Q: What chemical problem does this site on a Campylobacterales acetyltransferase pose?

A: It mixes hydrophobic helical surface and an exposed tryptophan with basic side chains and backbone groups available for hydrogen bonding. A binder has to cover the greasy parts without stranding the polar ones. All structures and outcomes here are computed predictions, with nothing measured.

Q: The target sequence is: MKHIFVWVYSKIIIDIIAYTPTIVGDLLRKIYIKILSKSCGDNFVAHTGVQFFYPWRLSIGNNVSISRFTIVNSHSELIIKDNVMIGPNCNIMTANHGFKDISIPINVQLFTSNKLTINEDVWIGNGVVINSGSKEINIAKGIIIASNSVVNKFLDKEYSIYGGVPARFIKYRNNE

The starting minibinder, 76 residues long, is: SKEDNALDEARLRTADIFQIMLAMDYKANGGKYDKEILEEHLEIVQMLKERSTNDKIKEKLQEKIKDLEKKLKEVQ

The two are predicted to dock like this:
Amino acid sequence: MKHIFVWVYSKIIIDIIAYTPTIVGDLLRKIYIKILSKSCGDNFVAHTGVQFFYPWRLSIGNNVSISRFTIVNSHSELIIKDNVMIGPNCNIMTANHGFKDISIPINVQLFTSNKLTINEDVWIGNGVVINSGSKEINIAKGIIIASNSVVNKFLDKEYSIYGGVPARFIKYRNNE
Amino acid sequence: SKEDNALDEARLRTADIFQIMLAMDYKANGGKYDKEILEEHLEIVQMLKERSTNDKIKEKLQEKIKDLEKKLKEVQ
């Protein structure tokens, strides 16, 4: 609470970046990420409502798109490799509040935070939750994550489809 | 290039904005810096310098890094 001015300022900037509509907003979000991210490749698009938290720990490859109202939180290192499509209304998170110490309230416990890697040619459907707060998550190349899935661990079968809560292997994209 | 210099100038202006935010926090907090806020600002400015290619802009960013490091030493 004693840092309310920094918090309010950061929130205002984040909201302006996120909620500027149309192609103008898409350009603004692209420039914002090119300035503040660890790396950003060619042809990056983040649509209206996409929020970036801690973008200085975010790395983005080429031909990455992030659709409307998705939250991208790189409290720990978040790597999004080439040709990744992230659908709308997703939560791509790298942190959780600590909760194991029952002698103090959750809201004063330290964050737990781990690396998240989304490899090439991954398609994340609508409303997907990925959270690496408890452990590092690696999403293997070519994976499709079905809409409304929750990913709480690594997904290691390349070129496959995962879905559900929690997400589980369904089948290979080419039926192998 | 023209695009690279524009991005580097924007990175310097971004660092200026964060410096203002830090000064506002200092005044609101009774003339004291918060260690975690200083550490986060230092990480950001270091990354902005690493991403920059213009030597003059990198030098200005390095001056901000030195100032933040000094403040961190004072906070312990």

Each candidate mutates the best design so far. What does methionine in place of Glu40, in the binder's second helix, do?

A: The modelled interface improves, and Met40 is carried forward. Both side chains lie against target Trp56, but uncharged methionine probably suits the ring better. Binder Asp25 also trades its hydrogen bond with target His3 for bonds to the backbone of target Phe5 and Val6.

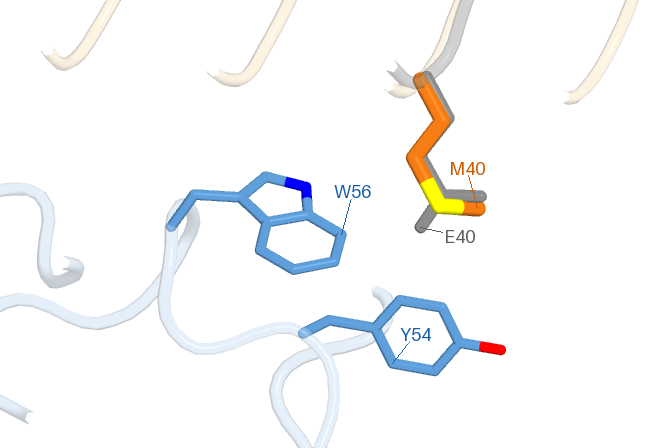
Methionine (orange) in place of Glu40 (gray), with target Tyr54 and Trp56 in blue. Each close-up shows one of several predicted models, with close polar atoms joined by dashes; the text follows the consensus of the predictions, so the two can differ.

Q: What about histidine in place of Asp25 and leucine in place of Asn29, in the first helix, with threonine in place of Asp34 in the loop?

A: This candidate comes out far behind in the prediction, with no reliable placement on the target. Losing Asp25's backbone hydrogen bonds is a plausible cause, though the other mutations also alter residues touching target Lys2 and His3.

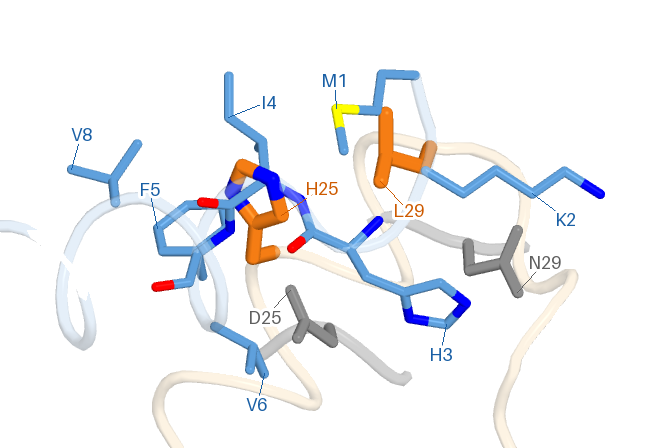
Histidine and leucine in place of Asp25 and Asn29, overlaid on the earlier pose by target Lys2 through Val6.

Q: And phenylalanine in place of Glu43 with glutamate in place of Arg51, both in the second helix?

A: It is a far poorer predicted binder, and its position is uncertain. Glu43 forms a salt bridge with target Arg57, while Arg51 donates hydrogen bonds to the backbone of target Lys34 and Ser37. Neither replacement can do the same job, so either could be responsible.

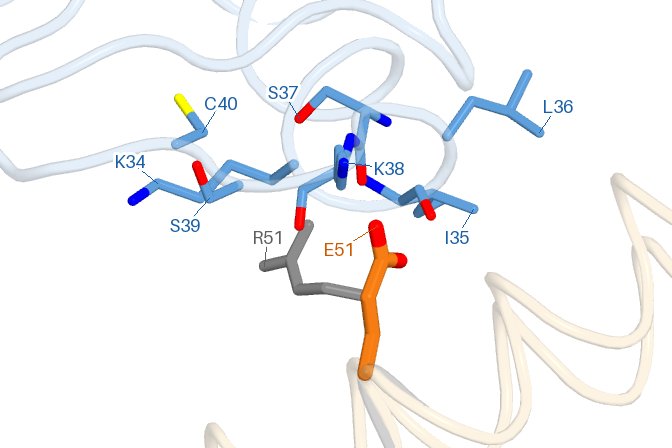
Glutamate in place of Arg51, overlaid on the earlier pose by target Lys34, Ser37 and Lys38.

Q: How does lysine in place of Asp25 fare, with phenylalanine in place of Ile44 in the second helix?

A: The modelled interface deteriorates sharply, leaving no dependable arrangement. Lysine cannot accept the backbone hydrogen bonds that aspartate does, and phenylalanine may be too large where Ile44 meets target Trp56.

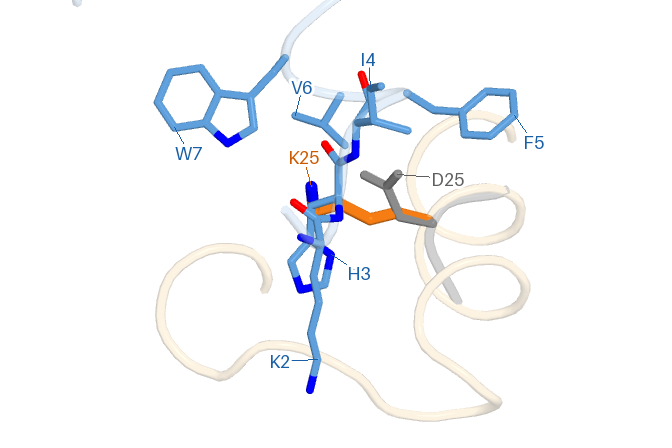
Lysine in place of Asp25, overlaid on the earlier pose by target His3, Phe5 and Val6.

Q: What follows from leucine in place of Asp34 and, in the second helix, asparagine in place of Met47?

A: The candidate comes out behind in the prediction. Leu34 loses the contact with target His3. Asn47 hydrogen bonds to the backbone of target Leu36 and Ser37, but gives up methionine's packing there and against target Lys38 and Trp56. Binder Arg11, Met24 and Asp25 also lose contacts, and the new bonds apparently cannot compensate.

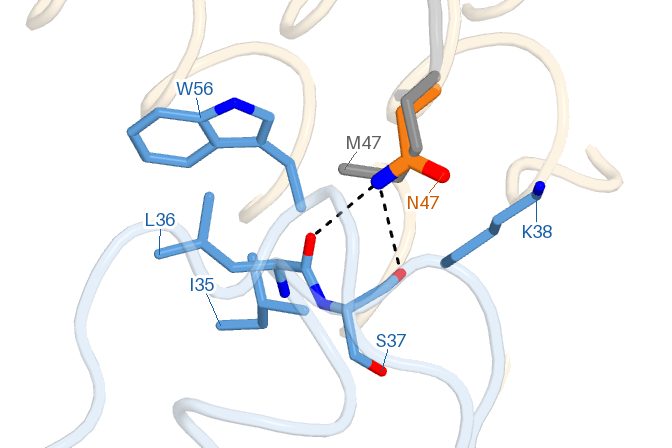
Asparagine in place of Met47, with target Leu36, Ser37 and Trp56.

Q: In the first helix, what of tryptophan in place of Arg11 and tyrosine in place of Met21?

A: They make a much poorer predicted binder that cannot be placed with confidence. Arg11 bonds to the backbone of target Lys34 and Ile35, and Met21 rests against target Val6 and Tyr9. Rigid rings may fit badly where these flexible chains sit.

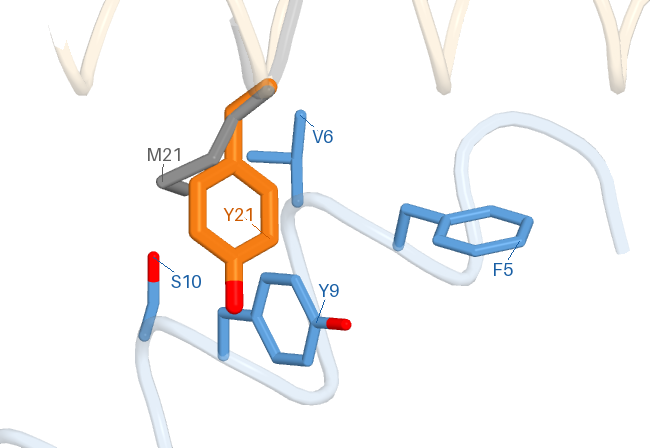
Tyrosine in place of Met21, overlaid on the earlier pose by target Val6 and Tyr9.

Q: Suppose that helix has tryptophan in place of Phe18, isoleucine in place of Ala28 and tyrosine in place of Asn29?

A: That falls far behind in the prediction, without a trustworthy structure for the complex. Phe18 only grazes target Leu36, while Ala28 meets target Phe5 and Asn29 meets target Lys2. Every replacement is larger, so crowding is possible, but no single mutation can be blamed.

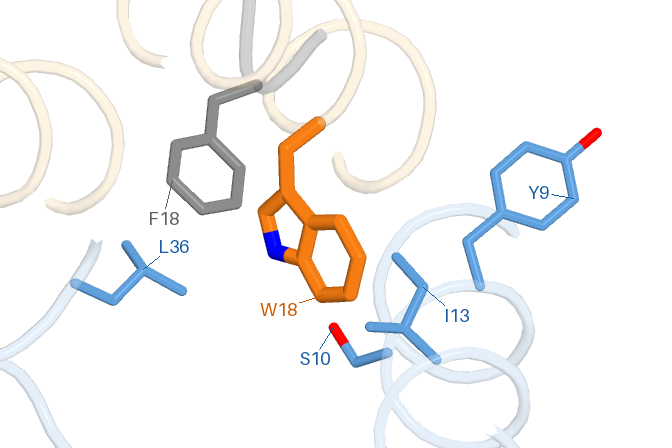
Tryptophan in place of Phe18, overlaid on the earlier pose by target Tyr9, Ile13 and Leu36.

Q: And leucine in place of Thr14, in the first helix, with tyrosine in place of Glu43?

A: The modelled interface deteriorates greatly, and the docking becomes uncertain. Thr14 has only faint contact with target Ile35 and Leu36 to lose. Removing Glu43's salt bridge seems the likelier cause, although leucine may contribute.

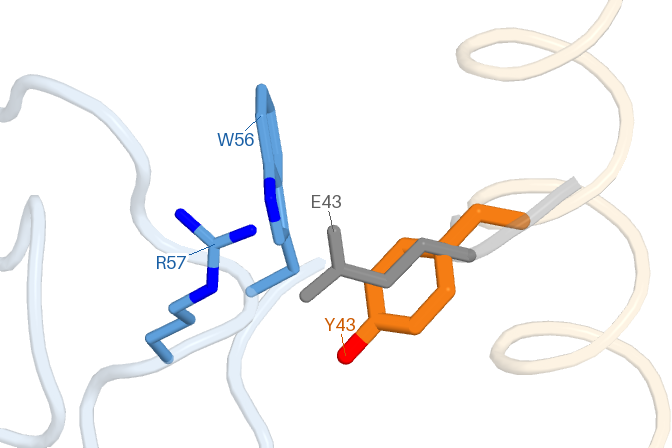
Tyrosine in place of Glu43, with target Trp56 and Arg57.

Q: What if the second helix carries leucine in place of Ile37, arginine in place of Glu43 and lysine in place of Ile44?

A: The result is a far poorer predicted binder with no settled position. Ile37 touches target His3, and Glu43 and Ile44 cover target Trp56. The new positive charges probably repel target Arg57 and spoil that hydrophobic cover.

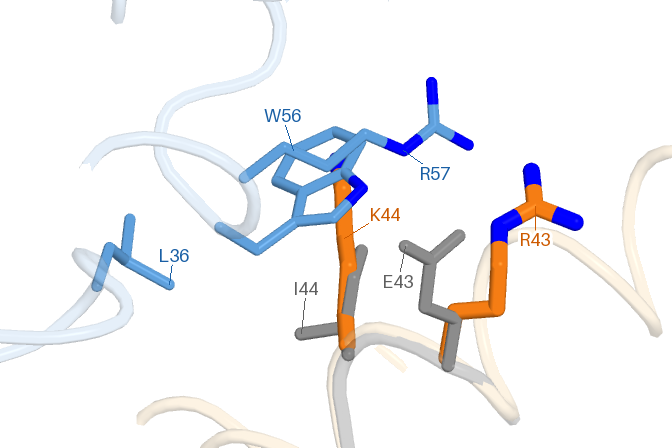
Lysine and arginine in place of Ile44 and Glu43, overlaid on the earlier pose by target Leu36, Trp56 and Arg57.

Q: What does glutamate in place of Asp25 do alone?

A: It comes out about level in the prediction and is not kept. The charge remains, but aspartate's backbone hydrogen bonds give way to glancing contact with target Lys2, Ile4 and Phe5, and binder Met24 leaves that phenylalanine. The contacts do not explain why this costs so little.

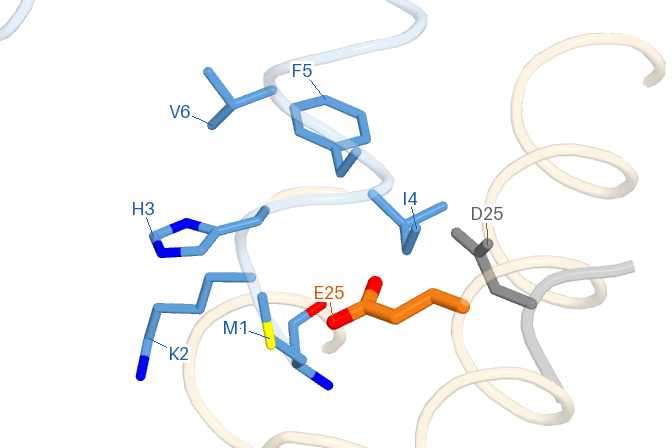
Glutamate in place of Asp25, with target Lys2, Ile4 and Phe5.

Q: And tryptophan in place of Ile44?

A: The modelled interface deteriorates severely, with no credible placement. This mutation stands alone, so it suggests that the space isoleucine fills beside target Trp56 cannot take a large ring.

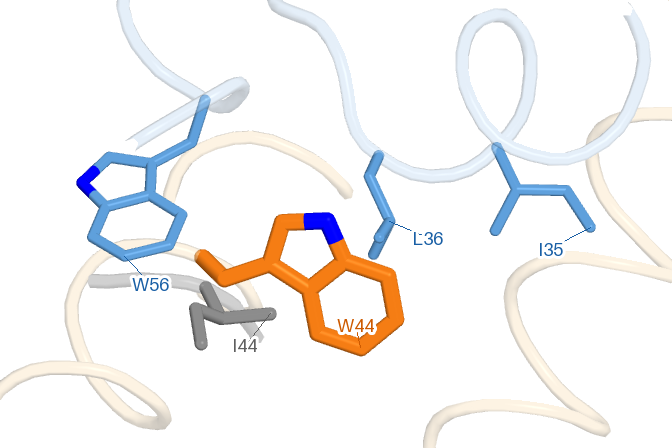
Tryptophan in place of Ile44, with target Ile35, Leu36 and Trp56.

Q: How about glutamate in place of Asp25 together with isoleucine in place of His41, in the second helix?

A: This is a better predicted binder, and both mutations stay. His41 has no consistent target contact, whereas Ile41 meets target Phe5, as binder Phe18, Ile37 and Met40 now do. Glu25 bonds to the backbone of target Ile4 and Phe5, though binder Met21, Met24 and Asn29 lose contacts. Since glutamate alone changes little, the gain probably comes from Ile41 or the pairing.

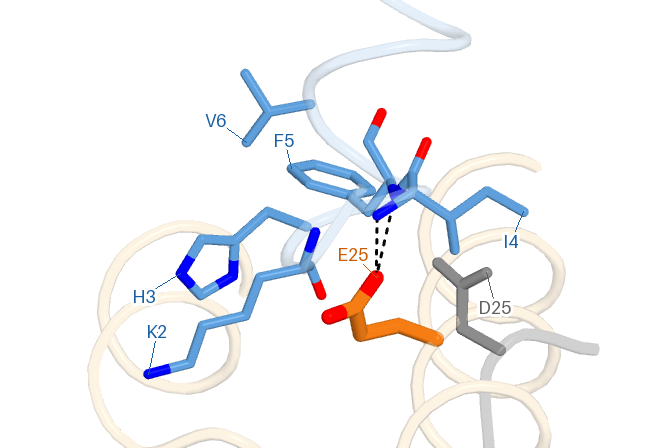
Glutamate in place of Asp25, with target His3, Ile4 and Phe5.

Q: What happens with phenylalanine in place of Thr14 and valine in place of Met47?

A: The pair comes out ahead in the prediction and is carried forward. Where threonine hardly reaches the target, Phe14 lies against its Tyr32, Ile35 and Leu36. Val47 keeps only the contact with target Trp56, while binder Glu25 and Glu43 gain contacts. Filling the hydrophobic patch is an appealing explanation, but the mutations are not separated.

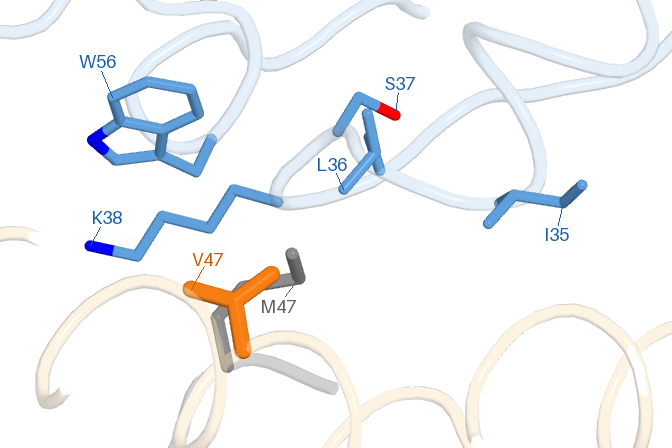
Valine in place of Met47, with target Leu36, Lys38 and Trp56.

Q: And arginine in place of Glu25 with lysine in place of Arg51?

A: A much poorer predicted binder results, its position unresolved. Arginine cannot accept Glu25's hydrogen bonds from the backbone of target His3 and Phe5. Lysine keeps Arg51's charge, but may fail to bridge target Lys34 and Ser37 as the broader arginine does.

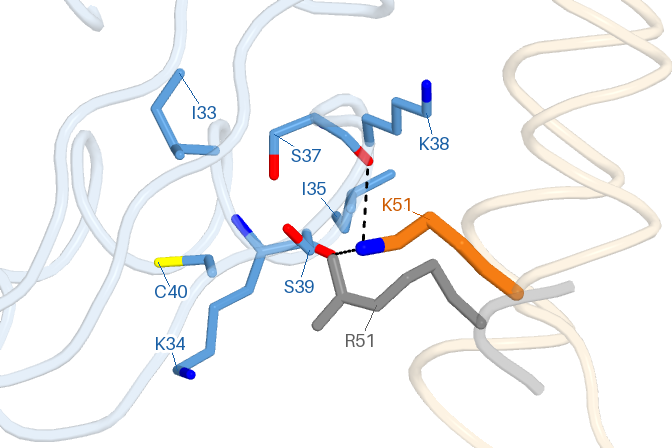
Lysine in place of Arg51, with target Lys34, Ser37 and Ser39.

Q: What about phenylalanine in place of Arg13, in the first helix?

A: The modelled interface holds about steady, and Arg13 stays. Neither side chain consistently touches the target, which probably explains the indifference, although binder Glu25 loses its bond to the backbone of target His3.

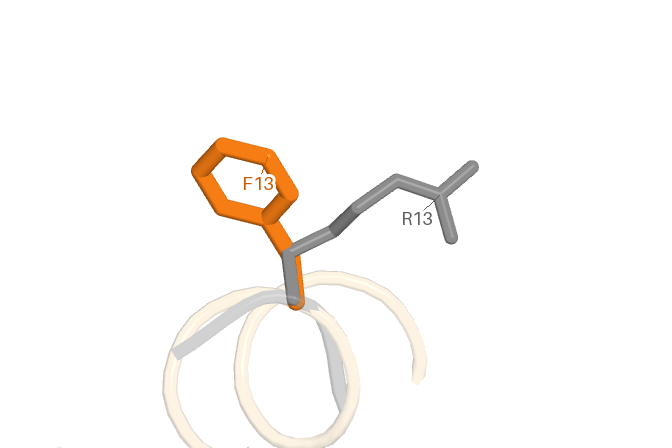
Phenylalanine in place of Arg13, with no target residue near enough to draw.

Q: How do glycine in place of Ala10 and asparagine in place of Asp16, in the first helix, fare with tyrosine in place of Lys49 in the second?

A: The modelled interface improves, and all three are kept. Gly10 only brushes target Ile35, which alanine sits against, and positions 16 and 49 have no stable target contact before or after. Binder Asp34 gains a hydrogen bond to target His3, while Glu25 leaves target Lys2. These contacts do not clearly explain the gain.

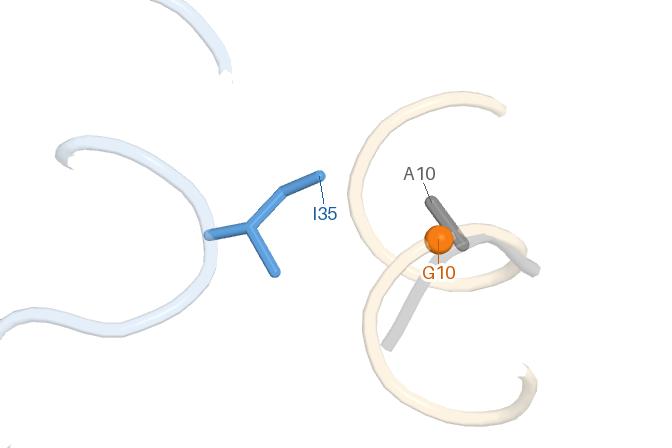
Glycine in place of Ala10, with target Ile35.

Q: And lysine in place of Met40 with isoleucine in place of Val47?

A: The prediction puts this candidate far behind. Ile47 still meets target Trp56, but Lys40 does not, and binder Glu43 also slips off the ring. Binder Asp34 and Ile37 lose contacts too. Putting a positive charge at position 40 is the likelier cause, though it is not isolated.

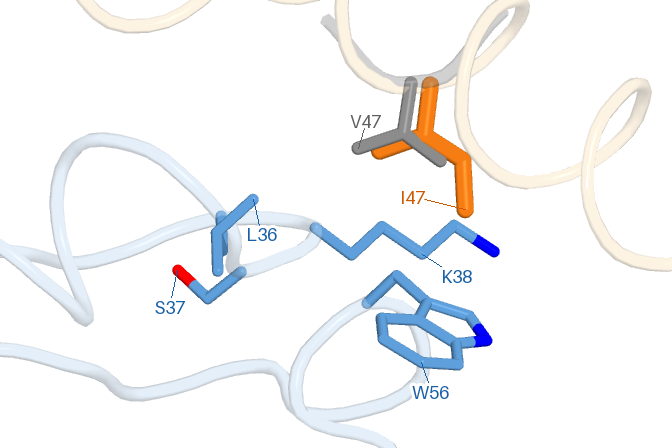
Isoleucine in place of Val47, with target Leu36 and Trp56.

Q: What does leucine in place of Glu25 do?

A: It gives a far poorer predicted binder with no reliable docking. Glu25 hydrogen bonds to the backbone of target His3, Phe5 and Val6, where a helix begins. A carboxylate suits the exposed NH groups there, and leucine presumably leaves them unpartnered.

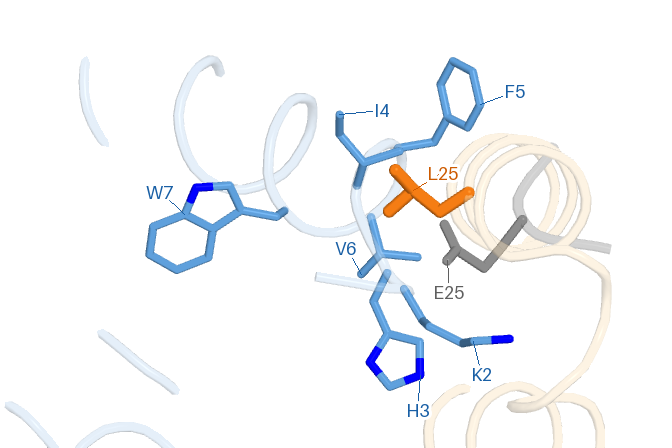
Leucine in place of Glu25, overlaid on the earlier pose by target His3, Phe5 and Val6.

Q: Which design is best overall?

A: The one carrying Gly10, Phe14, Asn16, Glu25, Met40, Ile41, Val47 and Tyr49. It is a far better predicted binder than the start, with a confidently modelled interface.

Its sequence is: SKEDNALDEGRLRFANIFQIMLAMEYKANGGKYDKEILEMILEIVQVLYERSTNDKIKEKLQEKIKDLEKKLKEVQ

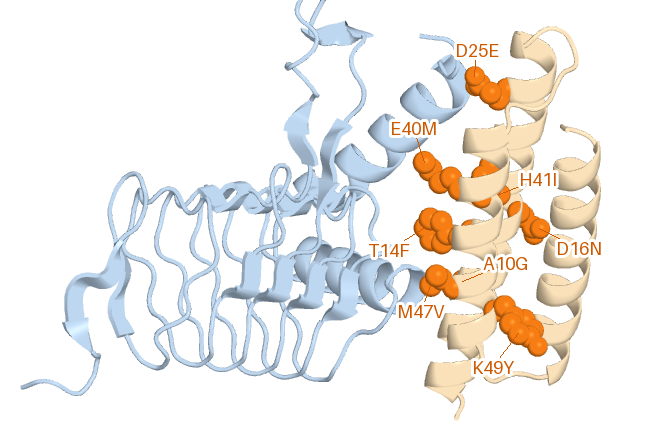
The final complex, with the target pale blue, the binder pale orange and the mutated side chains as orange spheres.

Q: What does this target want from a binder?

A: The predictions favor hydrophobic packing held between polar anchors. Binder position 25 suits an acid facing the start of the target helix around Phe5, with binder Asp34 beside target His3. Binder Arg11 and Arg51 supply hydrogen bonds to the backbone around target Lys34, and binder Glu43 pairs with target Arg57.

Between these anchors, the favored design covers target Trp56 with methionine at 40 and compact aliphatic residues at 44 and 47. It sets phenylalanine at 14 against target Tyr32, Ile35 and Leu36, and methionines at 21 and 24 against target Tyr9. Isoleucine at 41 accompanies a gain, though its contact with target Phe5 does not persist in the final model.

The predictions most directly disfavor leucine at 25 and tryptophan at 44. With less certainty, because those mutations come in groups, they also argue against positive charge at 25, 40, 43 or 44, aromatic rings at 43, and replacing either anchoring arginine.